Designing a minibinder against a bacterial SRPBCC domain-containing protein

The target is a bacterial SRPBCC domain-containing protein, possibly a single domain of it.

Target sequence: MTMREFEIRTDPIQINAPIGVVWTVLTEVDRYEEWNRFTPQVQTDFSIGSPAHLTVRMGPTRFRMTEYVCAFDKPRLIAWQTEFGARWLLRAVREQHLNPVDATSCSYYNSDTLTGVMAPMVSVCWGGYMRRGFVDVAEGLKAHAEAIHAGT

Starting binder sequence: DREFREGTYRIVSRAIRALARADRRELRRLEAAGAGSPADRARVEELKEYLEGLARAMRQLEELLFG

In silico complex, binder last:
């Protein structure tokens, strides 16, 4: 094994809502337009191997892409992956992680791990856009879940 | 928006085309030499697979940016 990995990830943040509330927000994909500035539209049933159809926003640009669910471990982990051309050329694994902190709070971070011949170029050219998007997810999730929890 | 998409296309397509040119050169060289050994025949098949992956990447790029 000599495969280099290029990871783009957010620092963990604390969300002041129970992990179950946060997980519900994260899995209600039909309501992502309310809070998720990075992927405002997602269609998936979270079955392993099934598609996740995404609308991705990067700055003023939007585009559609399809990735494939590769992990769904309630209430801790969601992941999907894509291959551009072939695995040797570029593979990207997107992960979203939740960890309990106490009964009314949890920690969230998200990441993308890039491998393949094109991974360094993608990281250099688009890593900043991706990192901003991942921060937008984390901030939106926190604000939305905390508002729901406070109203309950 | 348009500039972002066109810039992305230029960067990514240039990289894919460079990889494809290198693989086609090697493939032509092996085929001209007859690809006699099992190692050479295995390399020919590997290059064909690489070229198929690169062609697929070009179609995905065009669909992503302009579809």

All structures and binding outcomes here are computed predictions, not measurements.

1. With L61W, the binder's predicted association with the target deteriorates sharply. Leu61, in the binder's second helix, rests against target Phe84. Tryptophan keeps that contact and binder Leu64 joins it, but binder Val12 and Ala57 lose Phe84, and Ala15 loses target Met121. The bulky indole probably crowds its neighbors away from the target. The starting design remains the best design so far.

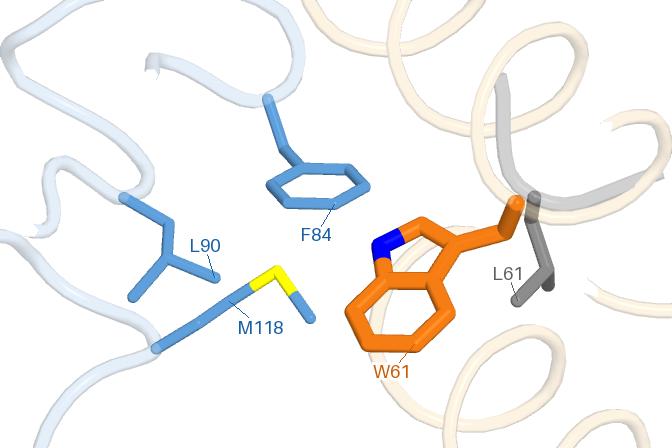
L61W beside target Phe84, Leu90 and Met118, with the old side chain gray, the new one orange and target residues blue. Throughout, dashed lines are the polar contacts of just the one model drawn; the text goes by what most predictions agree on, which may be fewer bonds.

2. L64F likely makes a much poorer binder than the best design so far. Near the end of the second helix, Leu64 lies against Phe63 on a target strand. Phenylalanine keeps this partner and also reaches target Met65, so the contacts do not explain the setback. Leu64 stays.

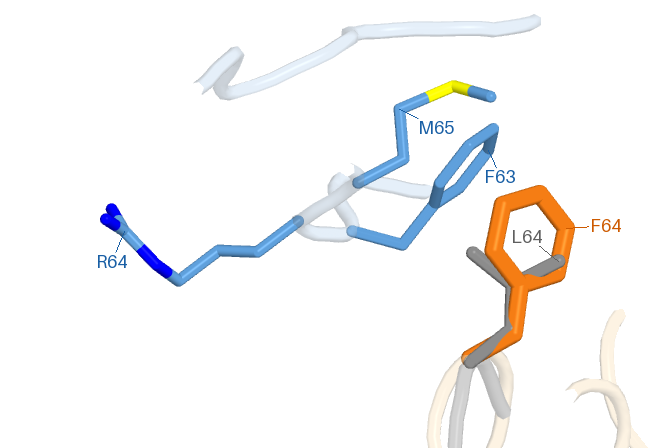
L64F beside target Phe63, Arg64 and Met65.

3. For I11E, the model expects binding to fall. Ile11, in the binder's first helix, sits against target Met121 and Trp126, whereas glutamate only grazes Met121. Binder Val12 gains a contact with that methionine, but this apparently cannot make up for placing a carboxylate beside a nonpolar patch. The change is dropped.

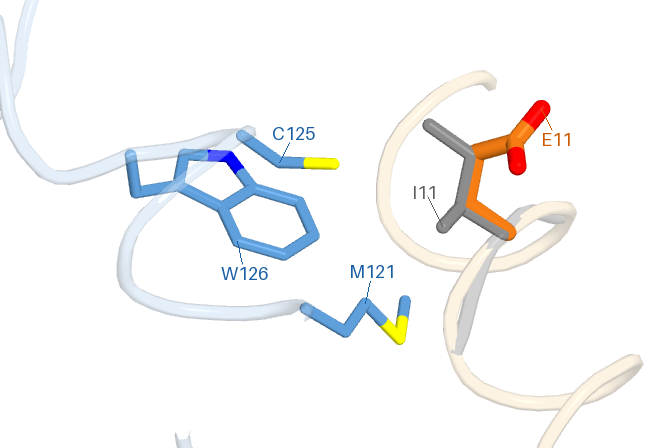
I11E beside target Met121, Cys125 and Trp126.

4. With T8F, the modelled association suffers badly. Thr8, in the binder's first helix, both touches target Trp126 and hydrogen-bonds to it. Phenylalanine has no hydroxyl for that bond and needs much more room, and either difference could be responsible. The model cannot place this candidate reliably on the target, and Thr8 stays.

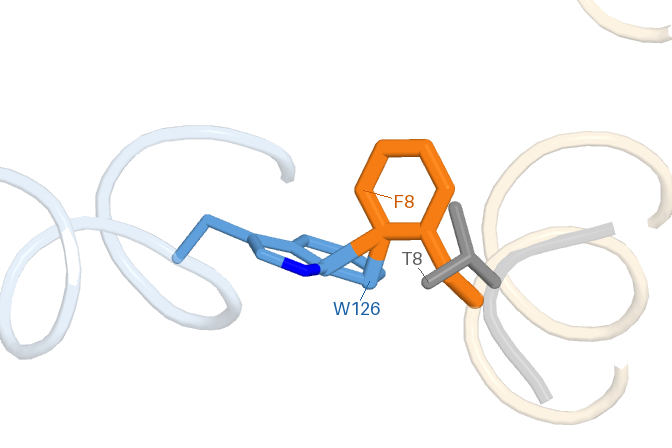
T8F beside target Trp126.

5. I16T is predicted to give a far weaker binder than the best design so far. Ile16, in the first helix, only brushes target Phe84 and Met118, yet with threonine no dependable bound arrangement emerges. Such light contacts hardly explain so large an effect. The smaller, more polar side chain may leave the edge of the hydrophobic interface exposed, or support the binder's own fold less well. Ile16 is kept.

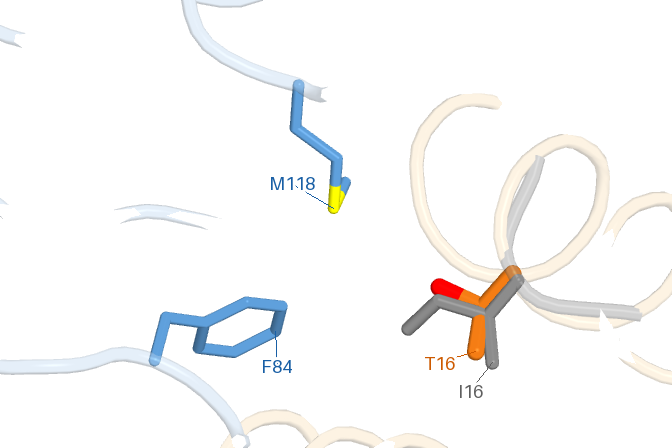
I16T beside target Phe84 and Met118.

6. For A57D, the model expects binding to fall steeply. The methyl group of Ala57, in the binder's second helix, meets the ring of target Phe84. Aspartate would bring a negative charge against that ring, where shedding water is probably costly, and the candidate's position on the target becomes uncertain. The change is discarded.

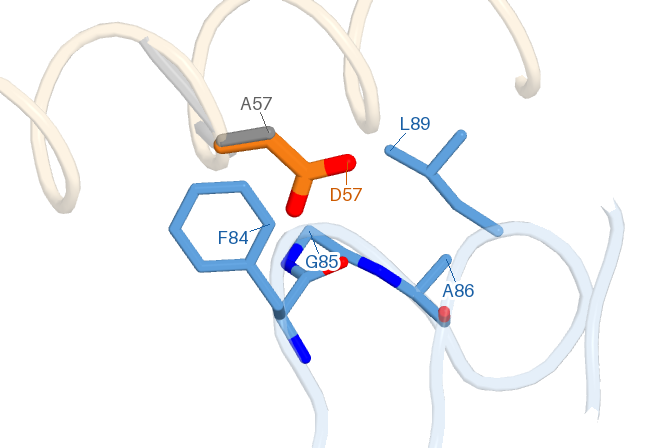
A57D, overlaid on the earlier design's pose, beside target Phe84, Gly85, Ala86 and Leu89.

7. With E45A, the predicted association improves. Neither glutamate nor alanine at this position in the binder's second helix makes a steady contact with the target, although binder Leu19 now reaches target Val117. The benefit is presumably indirect: alanine favors helix formation, and removing a negative charge may also matter. E45A is carried forward in the new best design so far.

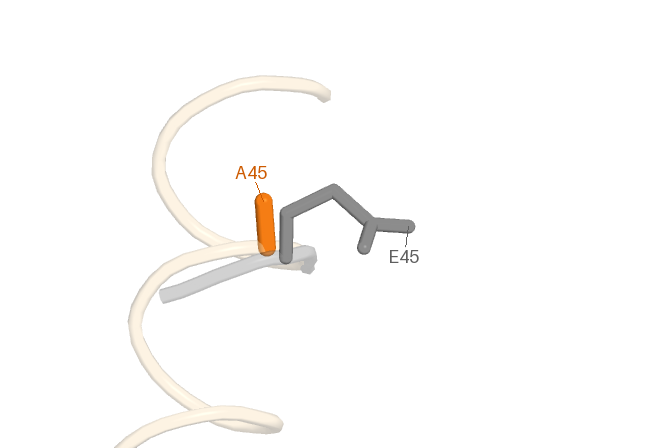
E45A, with no target residue near enough to be drawn.

8. R56E likely yields a much poorer binder than the best design so far. Arg56, in the second helix, lies along Gly85 in a target loop and hydrogen-bonds to its backbone. Glutamate reverses the charge and cannot donate a hydrogen bond to a backbone carbonyl, which may be why the model finds no convincing way to dock it. Arg56 stays.

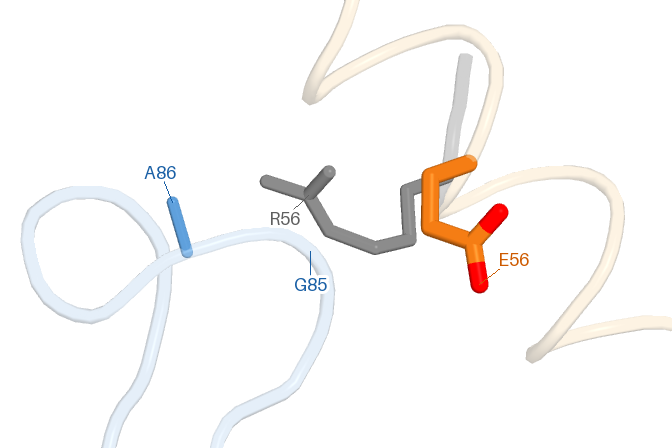
R56E, overlaid on the earlier design's pose, beside target Gly85 and Ala86.

9. For R56Q, the model expects a large drop in binding. Glutamine is neutral and can donate hydrogen bonds, yet it too leaves the complex poorly defined. An added negative charge therefore cannot be the whole explanation at this binder position. The loop around target Gly85 seems to need arginine's reach, its positive guanidinium group, or both. The change is set aside.

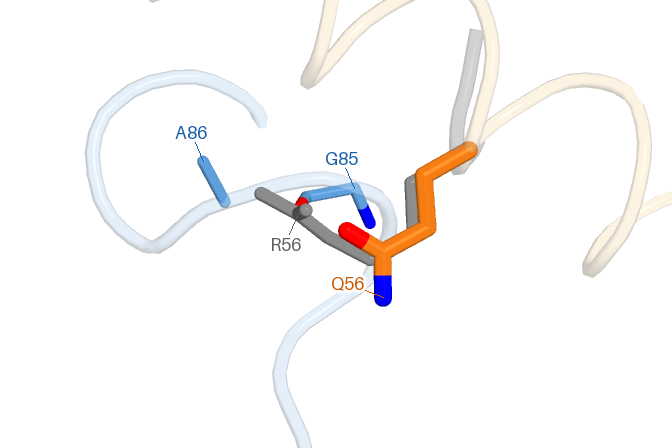
R56Q, overlaid on the earlier design's pose, beside target Gly85 and Ala86.

10. With F4M, the computed association weakens greatly. Phe4, early in the binder's first helix, spans target Met58, Pro60, Thr61, Trp126 and Tyr129, of which methionine keeps only Pro60 and Tyr129. Binder Arg5 also loses its hydrogen bonds to target Thr61 and the Arg62 backbone. Binder Val12 leaves target Phe84, while Ile16 gains target Met118. In this candidate, the flexible side chain appears to let the start of the helix loosen. Phe4 is retained.

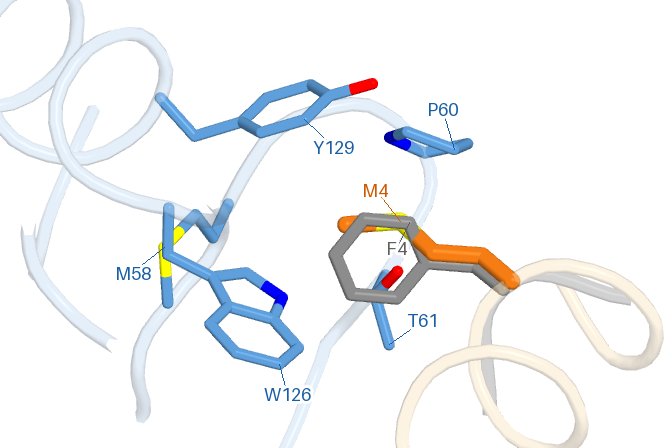
F4M beside target Met58, Pro60, Thr61, Trp126 and Tyr129.

11. Q60E is expected to bind far less well than the best design so far. Gln60, in the binder's second helix, leans on target Phe84 and hydrogen-bonds to the backbone of Glu83 and Gly85 on either side. Glutamate has nearly the same shape, but trades the amide's hydrogen-bond donor for a negative charge close to the acidic Glu83. That probably explains why no trustworthy placement is found. Gln60 stays.

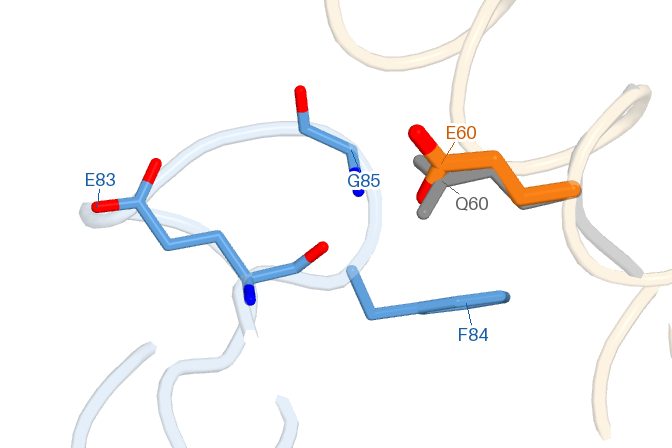
Q60E, overlaid on the earlier design's pose, beside target Glu83, Phe84 and Gly85.

12. For L54A, the model expects binding to fall a long way. Leu54, in the binder's second helix, nestles against Trp88 and Leu89 in a target loop. Alanine is probably too short to cover these large nonpolar side chains, and the model no longer settles on a bound position. The change is not kept.

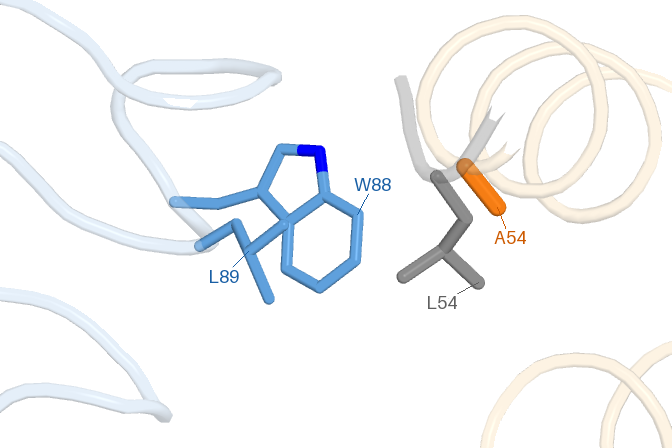
L54A, overlaid on the earlier design's pose, beside target Trp88 and Leu89.

13. With Y50R, the modelled association strengthens. Tyr50, in the binder's second helix, rests against target Trp88, and arginine preserves the contact. Elsewhere, binder Ile16 gains target Met118 while Leu19 loses target Val117. A guanidinium group can form a cation–π interaction with an indole ring, a plausible reason for the gain, though the contacts alone do not establish it. The best design so far now carries E45A/Y50R.

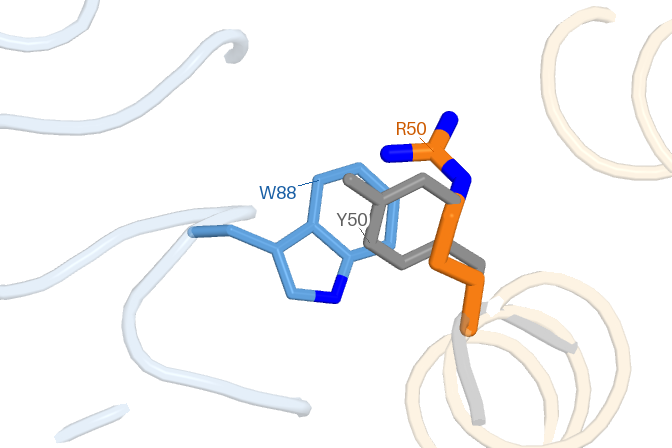
Y50R beside target Trp88.

14. A57E likely produces a far poorer binder than the best design so far. It replaces the methyl group facing target Phe84 with a long acidic side chain, and the model cannot locate the binder with any assurance. Glutamate suits helices better than aspartate does, so their shared outcome points toward the charge as the problem. Ala57 stays.

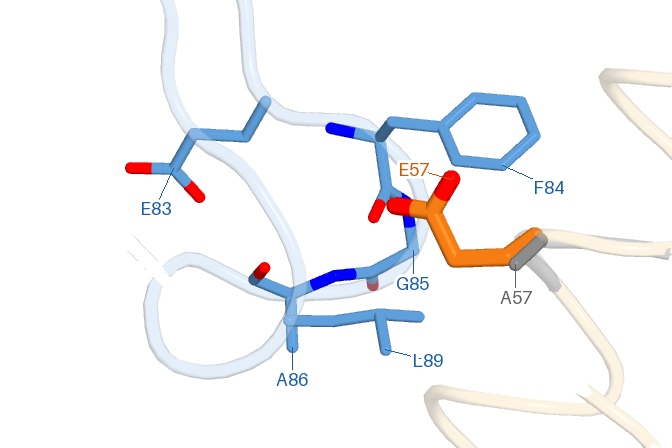
A57E, overlaid on the earlier design's pose, beside target Glu83, Phe84, Gly85, Ala86 and Leu89.

15. For L64T, the model expects binding to hold. Threonine maintains the contact that binder Leu64 makes with target Phe63, though binder Ile16 slips away from target Met118. This position seems to accept a smaller, partly polar side chain more readily than an aromatic one. With no clear gain, Leu64 remains.

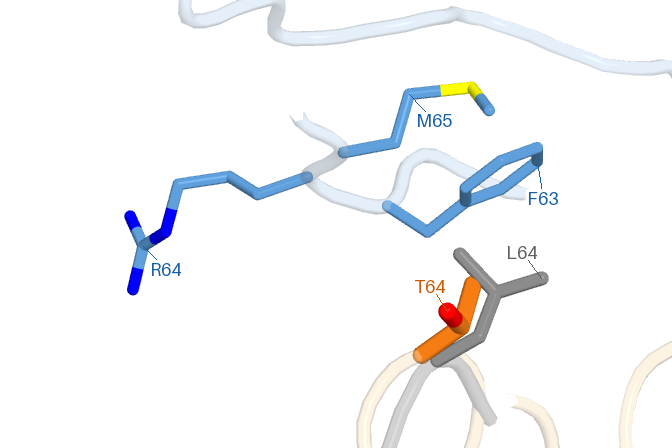
L64T beside target Phe63, Arg64 and Met65.

16. With Q60L, the predicted association declines. Leucine still meets target Phe84 but cannot form glutamine's hydrogen bonds to the Glu83 and Gly85 backbone, and binder Ile16 loses target Phe84 and Met118. Taken with Q60E, this suggests that the neutral amide is valuable, and that a nonpolar substitute costs less than an acidic one. Gln60 is kept.

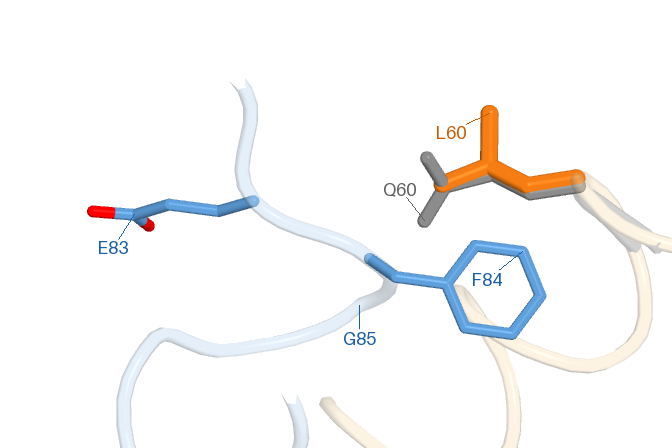
Q60L beside target Glu83, Phe84 and Gly85.

17. L64G is likely on par with the best design so far. Without leucine's side chain, the position only skims target Arg62, Phe63 and Arg64, while the backbone of binder Gly67 gains a hydrogen bond to target Arg64. Binder Phe4 loses target Met58 and Trp126, and binder Arg5 its bond to target Thr61. The Leu64 side chain appears dispensable, perhaps because the end of the helix can rearrange. The change is not adopted.

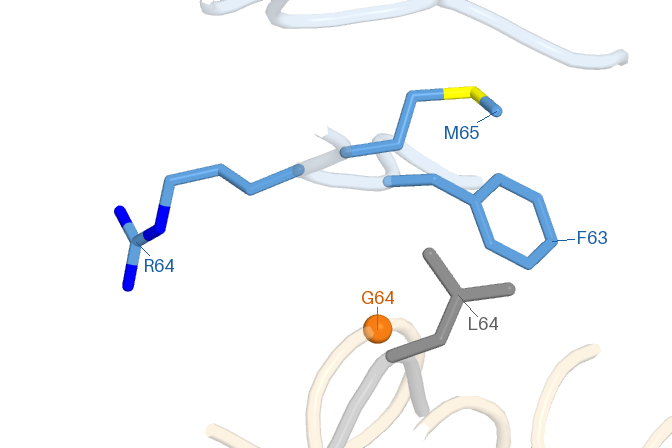
L64G beside target Phe63, Arg64 and Met65.

18. For A57Y, the model expects binding to stay about level. Alanine touches only target Phe84, whereas tyrosine also reaches Gly85, Leu89, Leu90 and Met118. Binder Ala15 gains target Met118 and Leu64 gains Phe84, but binder Val12 and Ile16 lose Phe84, and Phe4 loses target Met58. The gains and losses apparently cancel. Since a large ring fits here, charge rather than size most likely accounts for the aspartate and glutamate results. Ala57 stays.

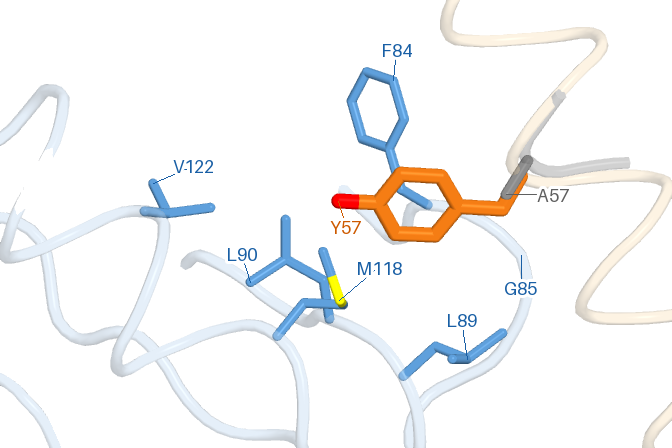
A57Y beside target Phe84, Gly85, Leu89, Leu90, Met118 and Val122.

19. With F4M, now made in the E45A/Y50R design, the predicted association holds. Methionine keeps target Met58, Pro60, Thr61 and Tyr129, giving up only Trp126. Binder Arg5 still touches target Thr61 without hydrogen-bonding to it, and binder Thr8 loses its bond to target Trp126. The same change is much more damaging in candidate 10, which lacks Arg50. A firmer hold elsewhere may cushion it, or the prediction may simply vary, so the aromatic ring cannot be called essential. Phe4 is retained.

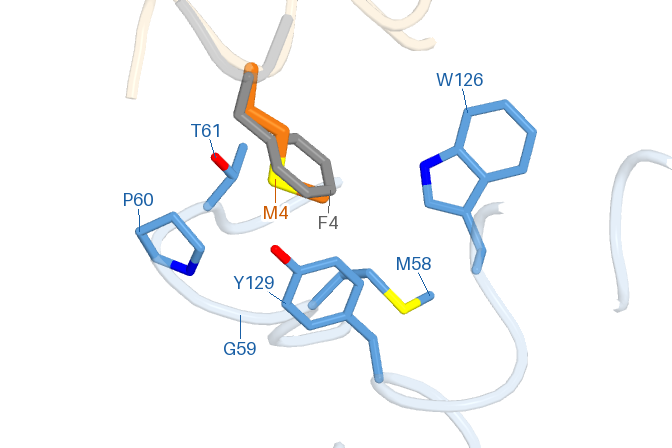
F4M in the E45A/Y50R design, beside target Met58, Gly59, Pro60, Thr61, Trp126 and Tyr129.

The best design overall is E45A/Y50R, which is predicted to bind far better than the starting design and has a confidently modelled interface.

Final binder sequence: DREFREGTYRIVSRAIRALARADRRELRRLEAAGAGSPADRARVAELKERLEGLARAMRQLEELLFG

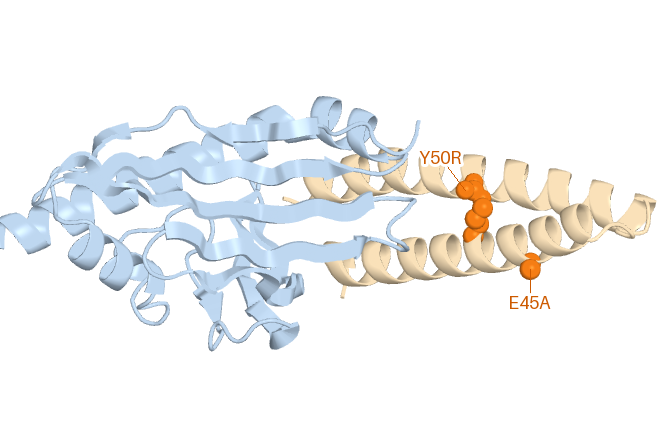
The whole final complex, with the target pale blue, the binder pale orange and the side chains changed from the start shown as orange spheres.

The predictions favor a binder that covers this target's nonpolar surface with two helices and secures it with well-placed hydrogen bonds. On the first helix, binder Phe4 spans the patch from target Met58 to Tyr129 and is a safer choice than methionine, while Arg5 bonds to target Thr61 and Arg62. Position 8 favors the small, hydrogen-bonding threonine beside target Trp126. Nonpolar Ile11, Val12, Ala15 and Ile16 together cover target Phe84, Met118, Met121 and Trp126.

On the second helix, the predictions favor Arg50 and a full-sized hydrophobic Leu54 against target Trp88, with Arg56 and Gln60 bonding to the target backbone from Glu83 to Gly85. Beside target Phe84, binder position 57 accepts alanine or tyrosine, and position 61 prefers leucine. Position 64 tolerates smaller residues, and away from the interface alanine is favored over glutamate at 45.

The computed results argue against acidic residues at binder positions 11, 56, 57 and 60, against large aromatics at 8, 61 and 64, and against shortening the side chains at 16, 54 and 56. Extra contacts alone do not bring better predicted binding, especially when they displace contacts the binder already makes.